# Mutating a minibinder against a Bet v I/Major latex protein domain

The target is a Bet v I/Major latex protein domain-containing protein from the BOP clade.

Target sequence: MGEEAAKDHHQQQWSGGVEATLPRTPPSAAWARVAGAAFFAAHLYLPGIDVCERVADAGDVRHVASSASGMWARERLLETDHAARRLRYAVVDSNMGFGRYVATLRVVDLEEDGGGGGGGHGGGCRIVWGFECDAVRGGGERWSEAAMVARLGDSVKGMAERVQRAVAEEEEEGEGGVAA

Starting binder: SIAELVREGRISPWKGQWLLAAAQGFSESLREAMPDFSDEELEYLIRRLAGSENPDDRAFLAVLRRLAERRR

Modelled complex:
Amino acid sequence: MGEEAAKDHHQQQWSGGVEATLPRTPPSAAWARVAGAAFFAAHLYLPGIDVCERVADAGDVRHVASSASGMWARERLLETDHAARRLRYAVVDSNMGFGRYVATLRVVDLEEDGGGGGGGHGGGCRIVWGFECDAVRGGGERWSEAAMVARLGDSVKGMAERVQRAVAEEEEEGEGGVAA
Amino acid sequence: SIAELVREGRISPWKGQWLLAAAQGFSESLREAMPDFSDEELEYLIRRLAGSENPDDRAFLAVLRRLAERRR
């Protein structure tokens, strides 16, 4: 007789993925803005986040927060593969009502079969952001998988804009073009 | 402040984050992800934020008042 009635809540897991295109940002430059040391400076690339710091005594955990909204989360970096430009992290504590939540962030080439000369266009990439989590059950709010995907879609778009701007500004400064 | 109310457990941090995004501008994704604010909650939040000198709270108040007006 299974636990079918009691196990229906266990089956409520959410998953999804969103992406944004950075038409003129090289994949390696975008990766440098979100991975490695930059993972622990997320306030520079995540919209709505103004605090990011490593957690003391937990060097692979970042604390991210919004002073204006009061949200916070602590996220452990599980894996970084620089050759594949992929990283994974998990929420390990938060005030957002998360249970299990694992995310994957990748930066991929704008490679295509019949693309422009030189193959995978060193000037463009896509940020791909996926998640898998338990259904979120926060204080009387009604959240859905679709709402989570919509929220993350807004966030990845803002992330792409911030990364793209930061890389473009760095390139202008590096060329000595400081007139602007 | 909204952040203090979140810290006290009086409003969900998801609602705080939504208000932050809405104060900076709407998008289709943001409207799709709008939390369910009750009329009583809107009135409560408007009262608690009225008179705040915090610039973020003033922007949140403008959003909350707009939501309340569309309900009436």

All structures and binding effects here are computed predictions, not measurements.

Round 1. The binder mutations are A3N and P13L. A3, in helix 1, grazes target S67 through G70, while P13, in helix 2, rests on target M71, N95 and M96. Per the run, the pair appears to compromise predicted binding severely. No reliable pose emerges, so neither mutation can be singled out.

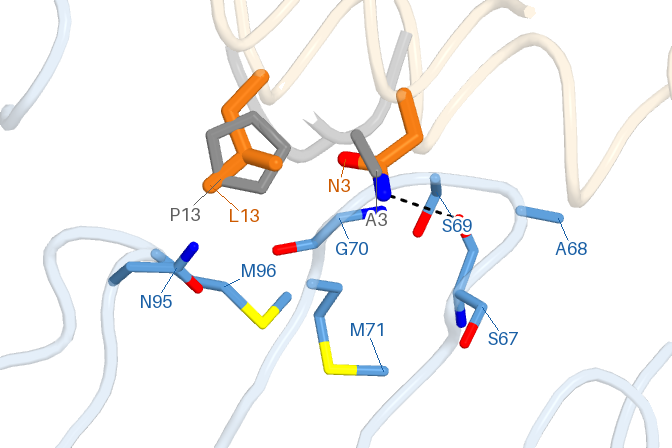
A3N and P13L near target S67 through M71, N95 and M96, with old side chains gray, new ones orange and target residues blue. These views use one predicted model apiece and draw its polar contacts as dashes; a bond that most other predictions lack is treated as absent in the text.

Round 2. Evaluated W14D and K15Q, in helix 2. W14 hydrogen-bonds to the target's M96 backbone and nestles among M96, F98, V136, W143 and M148; K15 lies against target E141. This binder is predicted to bind far more weakly than the baseline. Its placement is uncertain. A carboxylate probably suits that hydrophobic patch poorly, though K15Q may contribute.

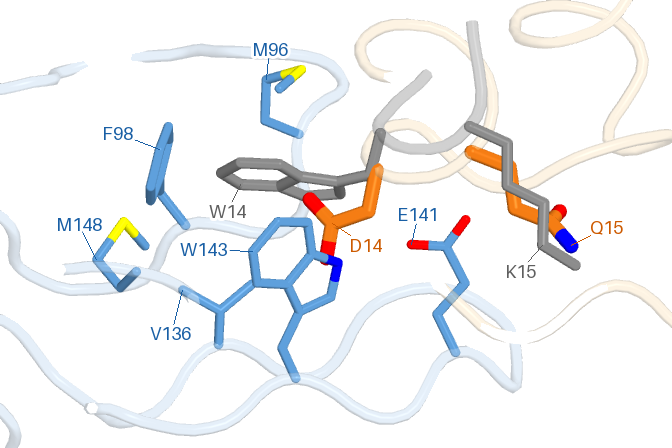
W14D and K15Q laid onto the earlier pose, with target M96, F98, V136, E141, W143 and M148.

Round 3. E32G changes a helix 3 residue with no lasting target contact, and F60H a helix 5 residue that leans on target A68. The model says the pair greatly weakens the interface. There is no dependable pose to inspect. Glycine may loosen the helix, or histidine may be too polar for its site.

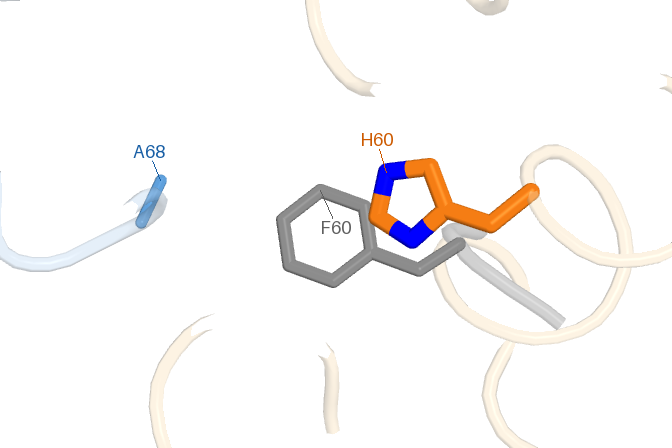
F60H with target A68.

Round 4. F26G removes an aromatic side chain, with no steady partner on the target, from the loop after helix 2. Predicted binding after F26G: improved, tentatively. G26 only brushes target D154, but the binder's S27 backbone now hydrogen-bonds to D154 and L30 settles against it. Binder Q17 shifts its packing from target S69 to M96. Glycine's flexibility may let the loop approach the target helix. F26G enters the baseline.

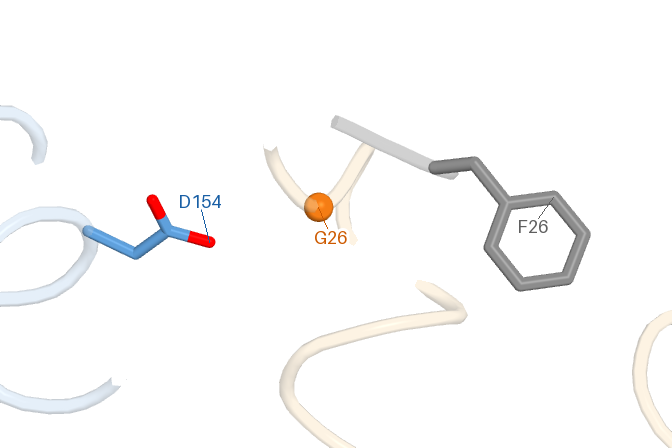
F26G with target D154.

Round 5. F60D puts a charge where the phenyl ring meets target A68. Per the run, it appears to compromise predicted binding badly. D60 keeps no stable target contact. Binder Q17 loses its hydrogen bond to target S69 and its contact with M96, while binder L20 trades target G48 for A68. A nonpolar residue here may help position helix 2.

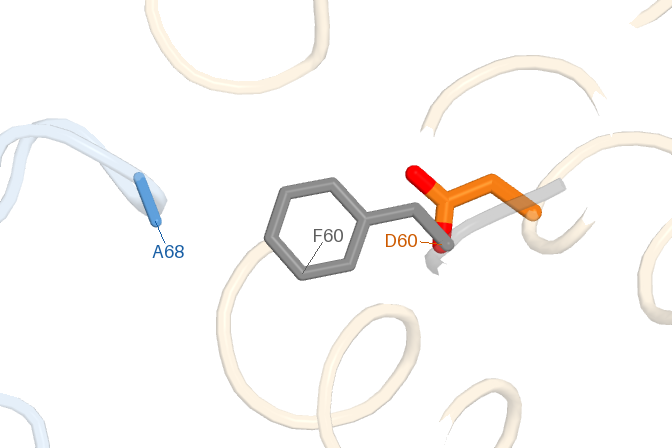
F60D with target A68.

Round 6. Evaluated Q17D and A21M, in helix 2. Q17 hydrogen-bonds to target S69 and R151 and touches M71 and M96; A21 has no consistent contact. This binder is predicted to bind more strongly than the baseline. D17 forms a salt bridge with target R151 and stays against M96, while M21 reaches target R151 and D154. Charge pairing and added packing could both help, and their shares are unknown. Both mutations carry forward.

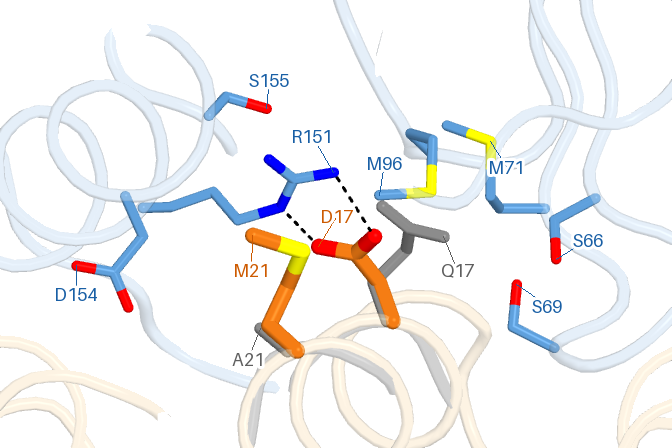
Q17D and A21M among target residues including S69, M71, M96, R151 and D154.

Round 7. The mutations are S27H and L30K. Loop residue S27 hydrogen-bonds to target D154 through backbone and side chain, and L30, in helix 3, skims target A150, R151 and D154. The model says the pair sharply weakens the interface. The binder shifts, and neither new residue holds a contact. Binder D17 leaves target M96 and binder M21 leaves target R151, although binder P13 gains target M71. Losing the serine's bonds, or placing lysine near R151, could be responsible.

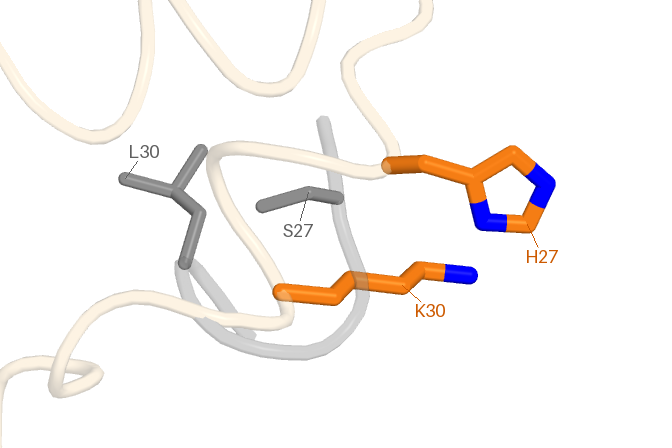
S27H and L30K, with the old binder laid onto the new pose and no target residue near enough to draw.

Round 8. I2L alters a helix 1 residue lightly touching target A68 and S69, and L20M a helix 2 residue seated on target G48 and S69. Predicted binding after the pair: about unchanged, tentatively. Both replacements keep those contacts, though binder V6 comes off target G70. Similar hydrophobic side chains seem interchangeable here. The baseline stays.

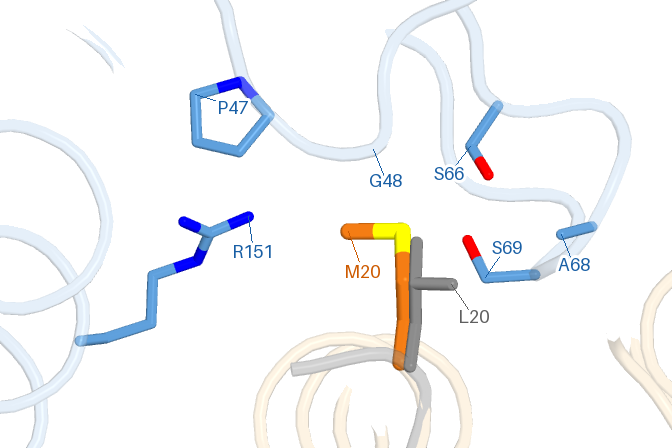
L20M with target P47, G48, S66, A68, S69 and R151.

Round 9. S12E and P35Y both fall in binder loops. S12 hydrogen-bonds to target E141, and P35 has no regular target partner. Per the run, the pair appears to compromise predicted binding heavily. The binder cannot be placed with confidence. E12 may repel target E141, and losing proline may also unsettle the other loop.

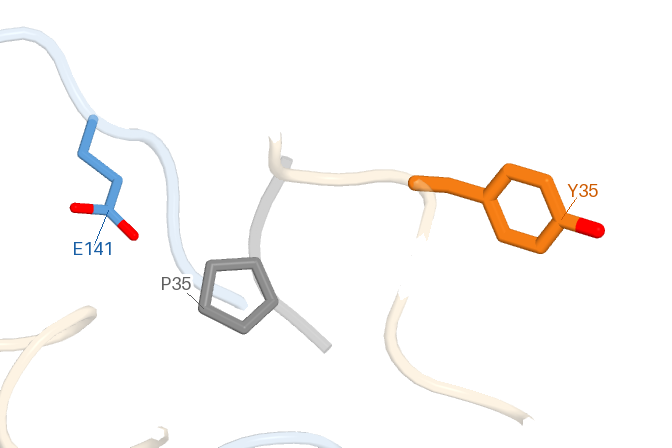
P35Y laid onto the earlier pose, with target E141.

Round 10. Evaluated A3S, where alanine sits at the edge of target S67 through G70. This binder is predicted to bind about as strongly as the baseline. S3 hydrogen-bonds to the target's S67 backbone, and its own backbone bonds to that of A68. These bonds may merely replace ones to water. The mutation is not kept.

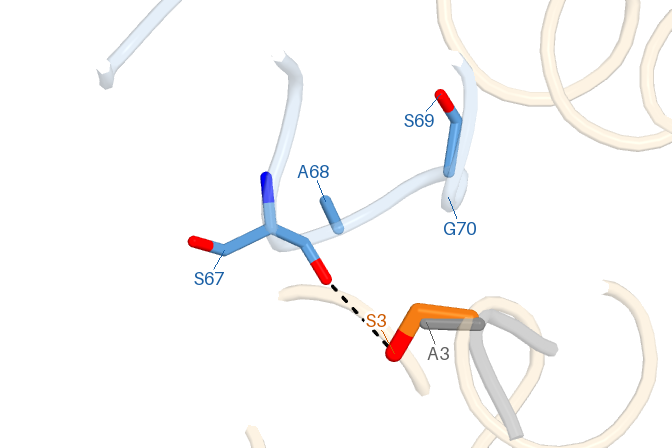
A3S with target S67, A68, S69 and G70.

Round 11. L20M returns with Q24E, also in helix 2. L20 covers target G48 and S69, and Q24 just reaches target P47 and G48. The model says the pair leaves the interface about as strong as before. M20 retains leucine's contacts and E24 forms a salt bridge with target R162, but binder W14 loses target M148. Gain and loss may cancel, and neither mutation is adopted.

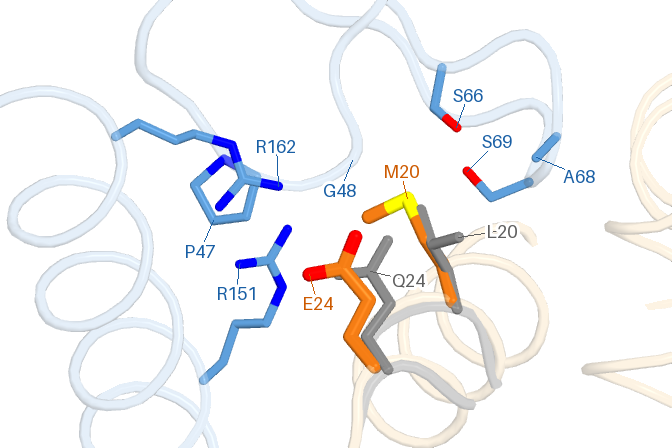
L20M and Q24E with target residues including P47, G48, S69 and R162.

Round 12. S12L removes the hydroxyl that bonds to target E141, and L30Q replaces a leucine in glancing contact with target A150, R151 and D154. Predicted binding after the pair: greatly reduced, tentatively. No trustworthy pose results. As in round 9, the missing serine bond is a candidate cause, but a second mutation again clouds the reading.

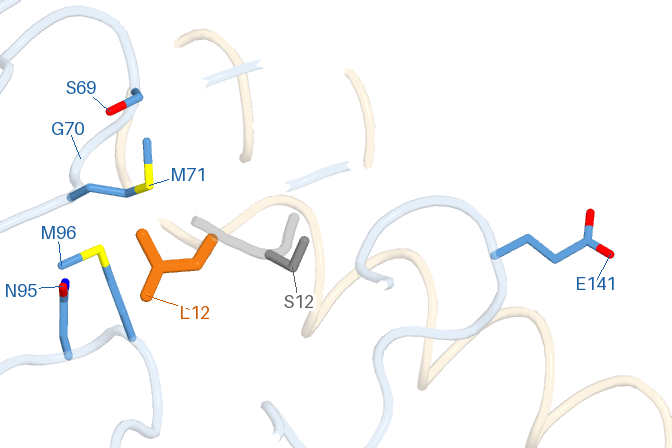
S12L with target S69, G70, M71, N95, M96 and E141.

Round 13. W14Y swaps out the indole that fills the target's hydrophobic patch and bonds to its M96 backbone. Per the run, it appears roughly neutral for predicted binding. Y14 lies against target E141 and W143 without that hydrogen bond. The contacts do not explain why the loss costs so little; perhaps a large aromatic ring suffices. W14 stays.

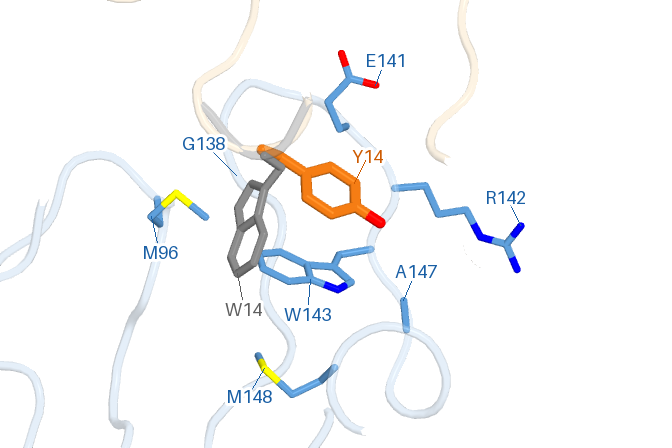
W14Y with target residues including M96, E141, W143 and M148.

Round 14. Evaluated F60M and L67E, in helix 5. F60 rests on target A68, while L67 has no persistent target contact. This binder is predicted to bind more strongly than the baseline. M60 only grazes A68 and E67 finds no steady partner, but binder I2 now packs against target S69 and binder L20 against target A68. The benefit may be indirect, through better seating of the helices, and cannot be assigned to either mutation. Both join the baseline.

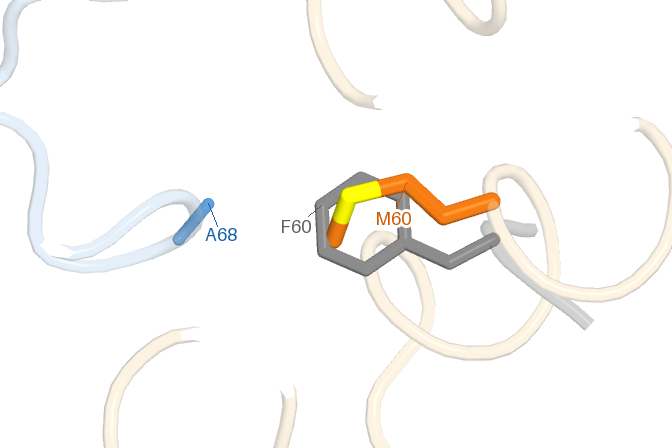
F60M with target A68.

Round 15. D56E lengthens an acidic helix 5 residue that lies against target A68. The model says it leaves the interface essentially intact. E56 makes the same contact, so the extra methylene probably finds nothing new to engage. The baseline keeps D56.

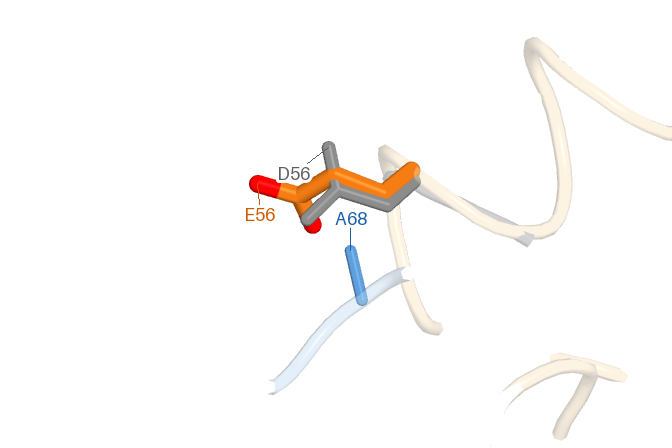
D56E with target A68.

Round 16. The mutations are A3E and P13L. A3 now shares a backbone hydrogen bond with target A68, and P13 sits on target N95. Predicted binding after the pair: sharply reduced, tentatively. E3 keeps the bond and adds target S69 and G70, while L13 spreads over target G70, M71, N95 and M96. Binder W18, M21 and E28 gain target W143, P47 and A150, respectively, but binder I2, V6 and W14 lose target S69, G70 and M148. The bulkier residues may displace packing that matters more than what they add.

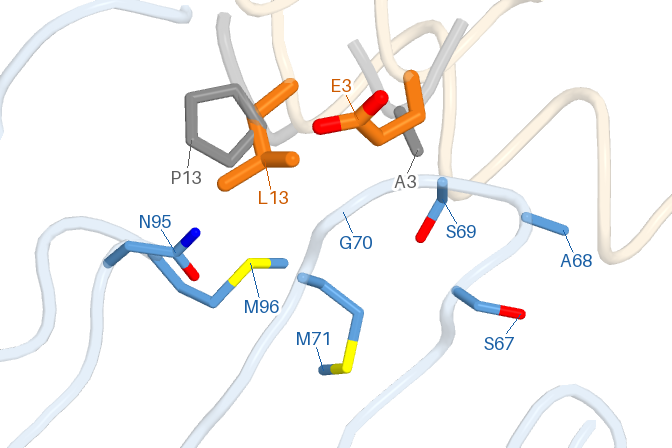
P13L and A3E with target S67 through M71, N95 and M96.

Round 17. P13Q replaces the proline against target N95, and D56M the aspartate against target A68. Per the run, the pair appears to compromise predicted binding severely. The pose is unresolved. Proline may help fix the start of helix 2, which would fit all three rounds that replace it, though none does so alone.

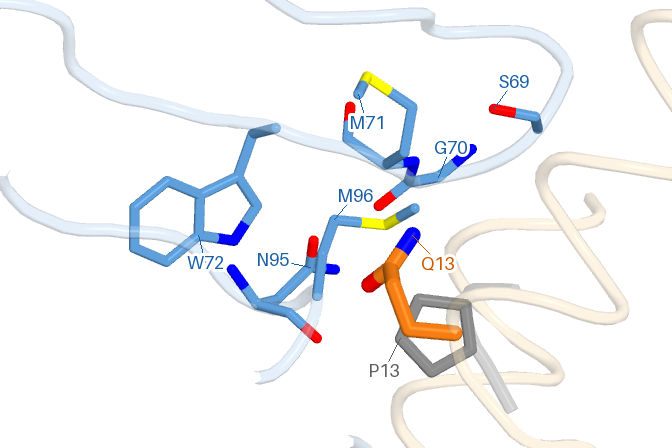
P13Q laid onto the earlier pose, with target S69 through W72, N95 and M96.

Round 18. Evaluated V6Q, in helix 1, where valine lies over target G70. This binder is predicted to bind far more weakly than the baseline. No convincing pose appears. Glycine leaves the target backbone exposed, and a compact nonpolar side chain probably fits there better than a longer polar one.

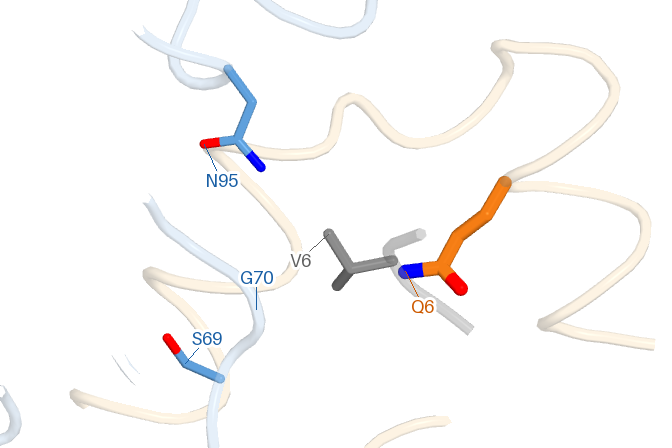
V6Q laid onto the earlier pose, with target S69, G70 and N95.

The best design is the round 14 baseline, carrying Q17D, A21M, F26G, F60M and L67E. It is predicted to bind far better than the starting binder, and its modelled interface is confident.

Final binder: SIAELVREGRISPWKGDWLLMAAQGGSESLREAMPDFSDEELEYLIRRLAGSENPDDRAMLAVLRREAERRR

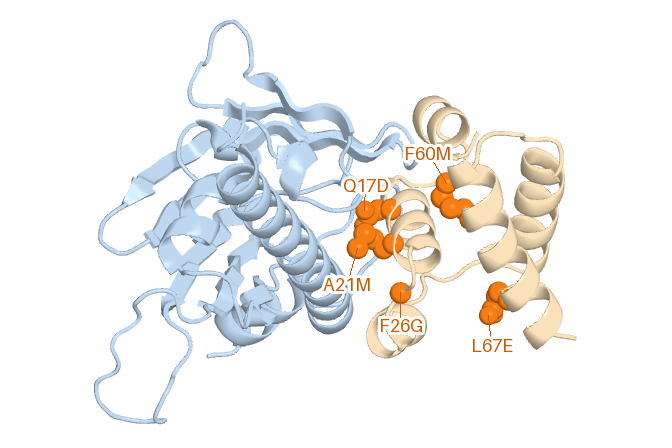
The final complex, with the target pale blue, the binder pale orange and side chains that differ from the start as orange spheres.

The predictions favor an interface carried by binder helix 2. Position 14 suits a large aromatic, tryptophan or tyrosine, beside target W143, and K15 pairs with target E141. Aspartate at 17 and methionine at 21, tested together, engage target R151, while leucine or methionine at 20 covers target G48 and S69. Around this helix, the models favor compact, nonpolar valine at binder position 6, glycine at 26, and a nonpolar residue at 60, best seen as methionine alongside E67. Binder S27 and L30 hold target D154.

The predictions most clearly disfavor glutamine at binder position 6 and aspartate at 60. On the weaker evidence of paired mutations, they also discourage an acid at 14 and replacing S12, P13, or S27 together with L30. An added hydrogen bond or salt bridge at the rim does not by itself ensure stronger predicted binding.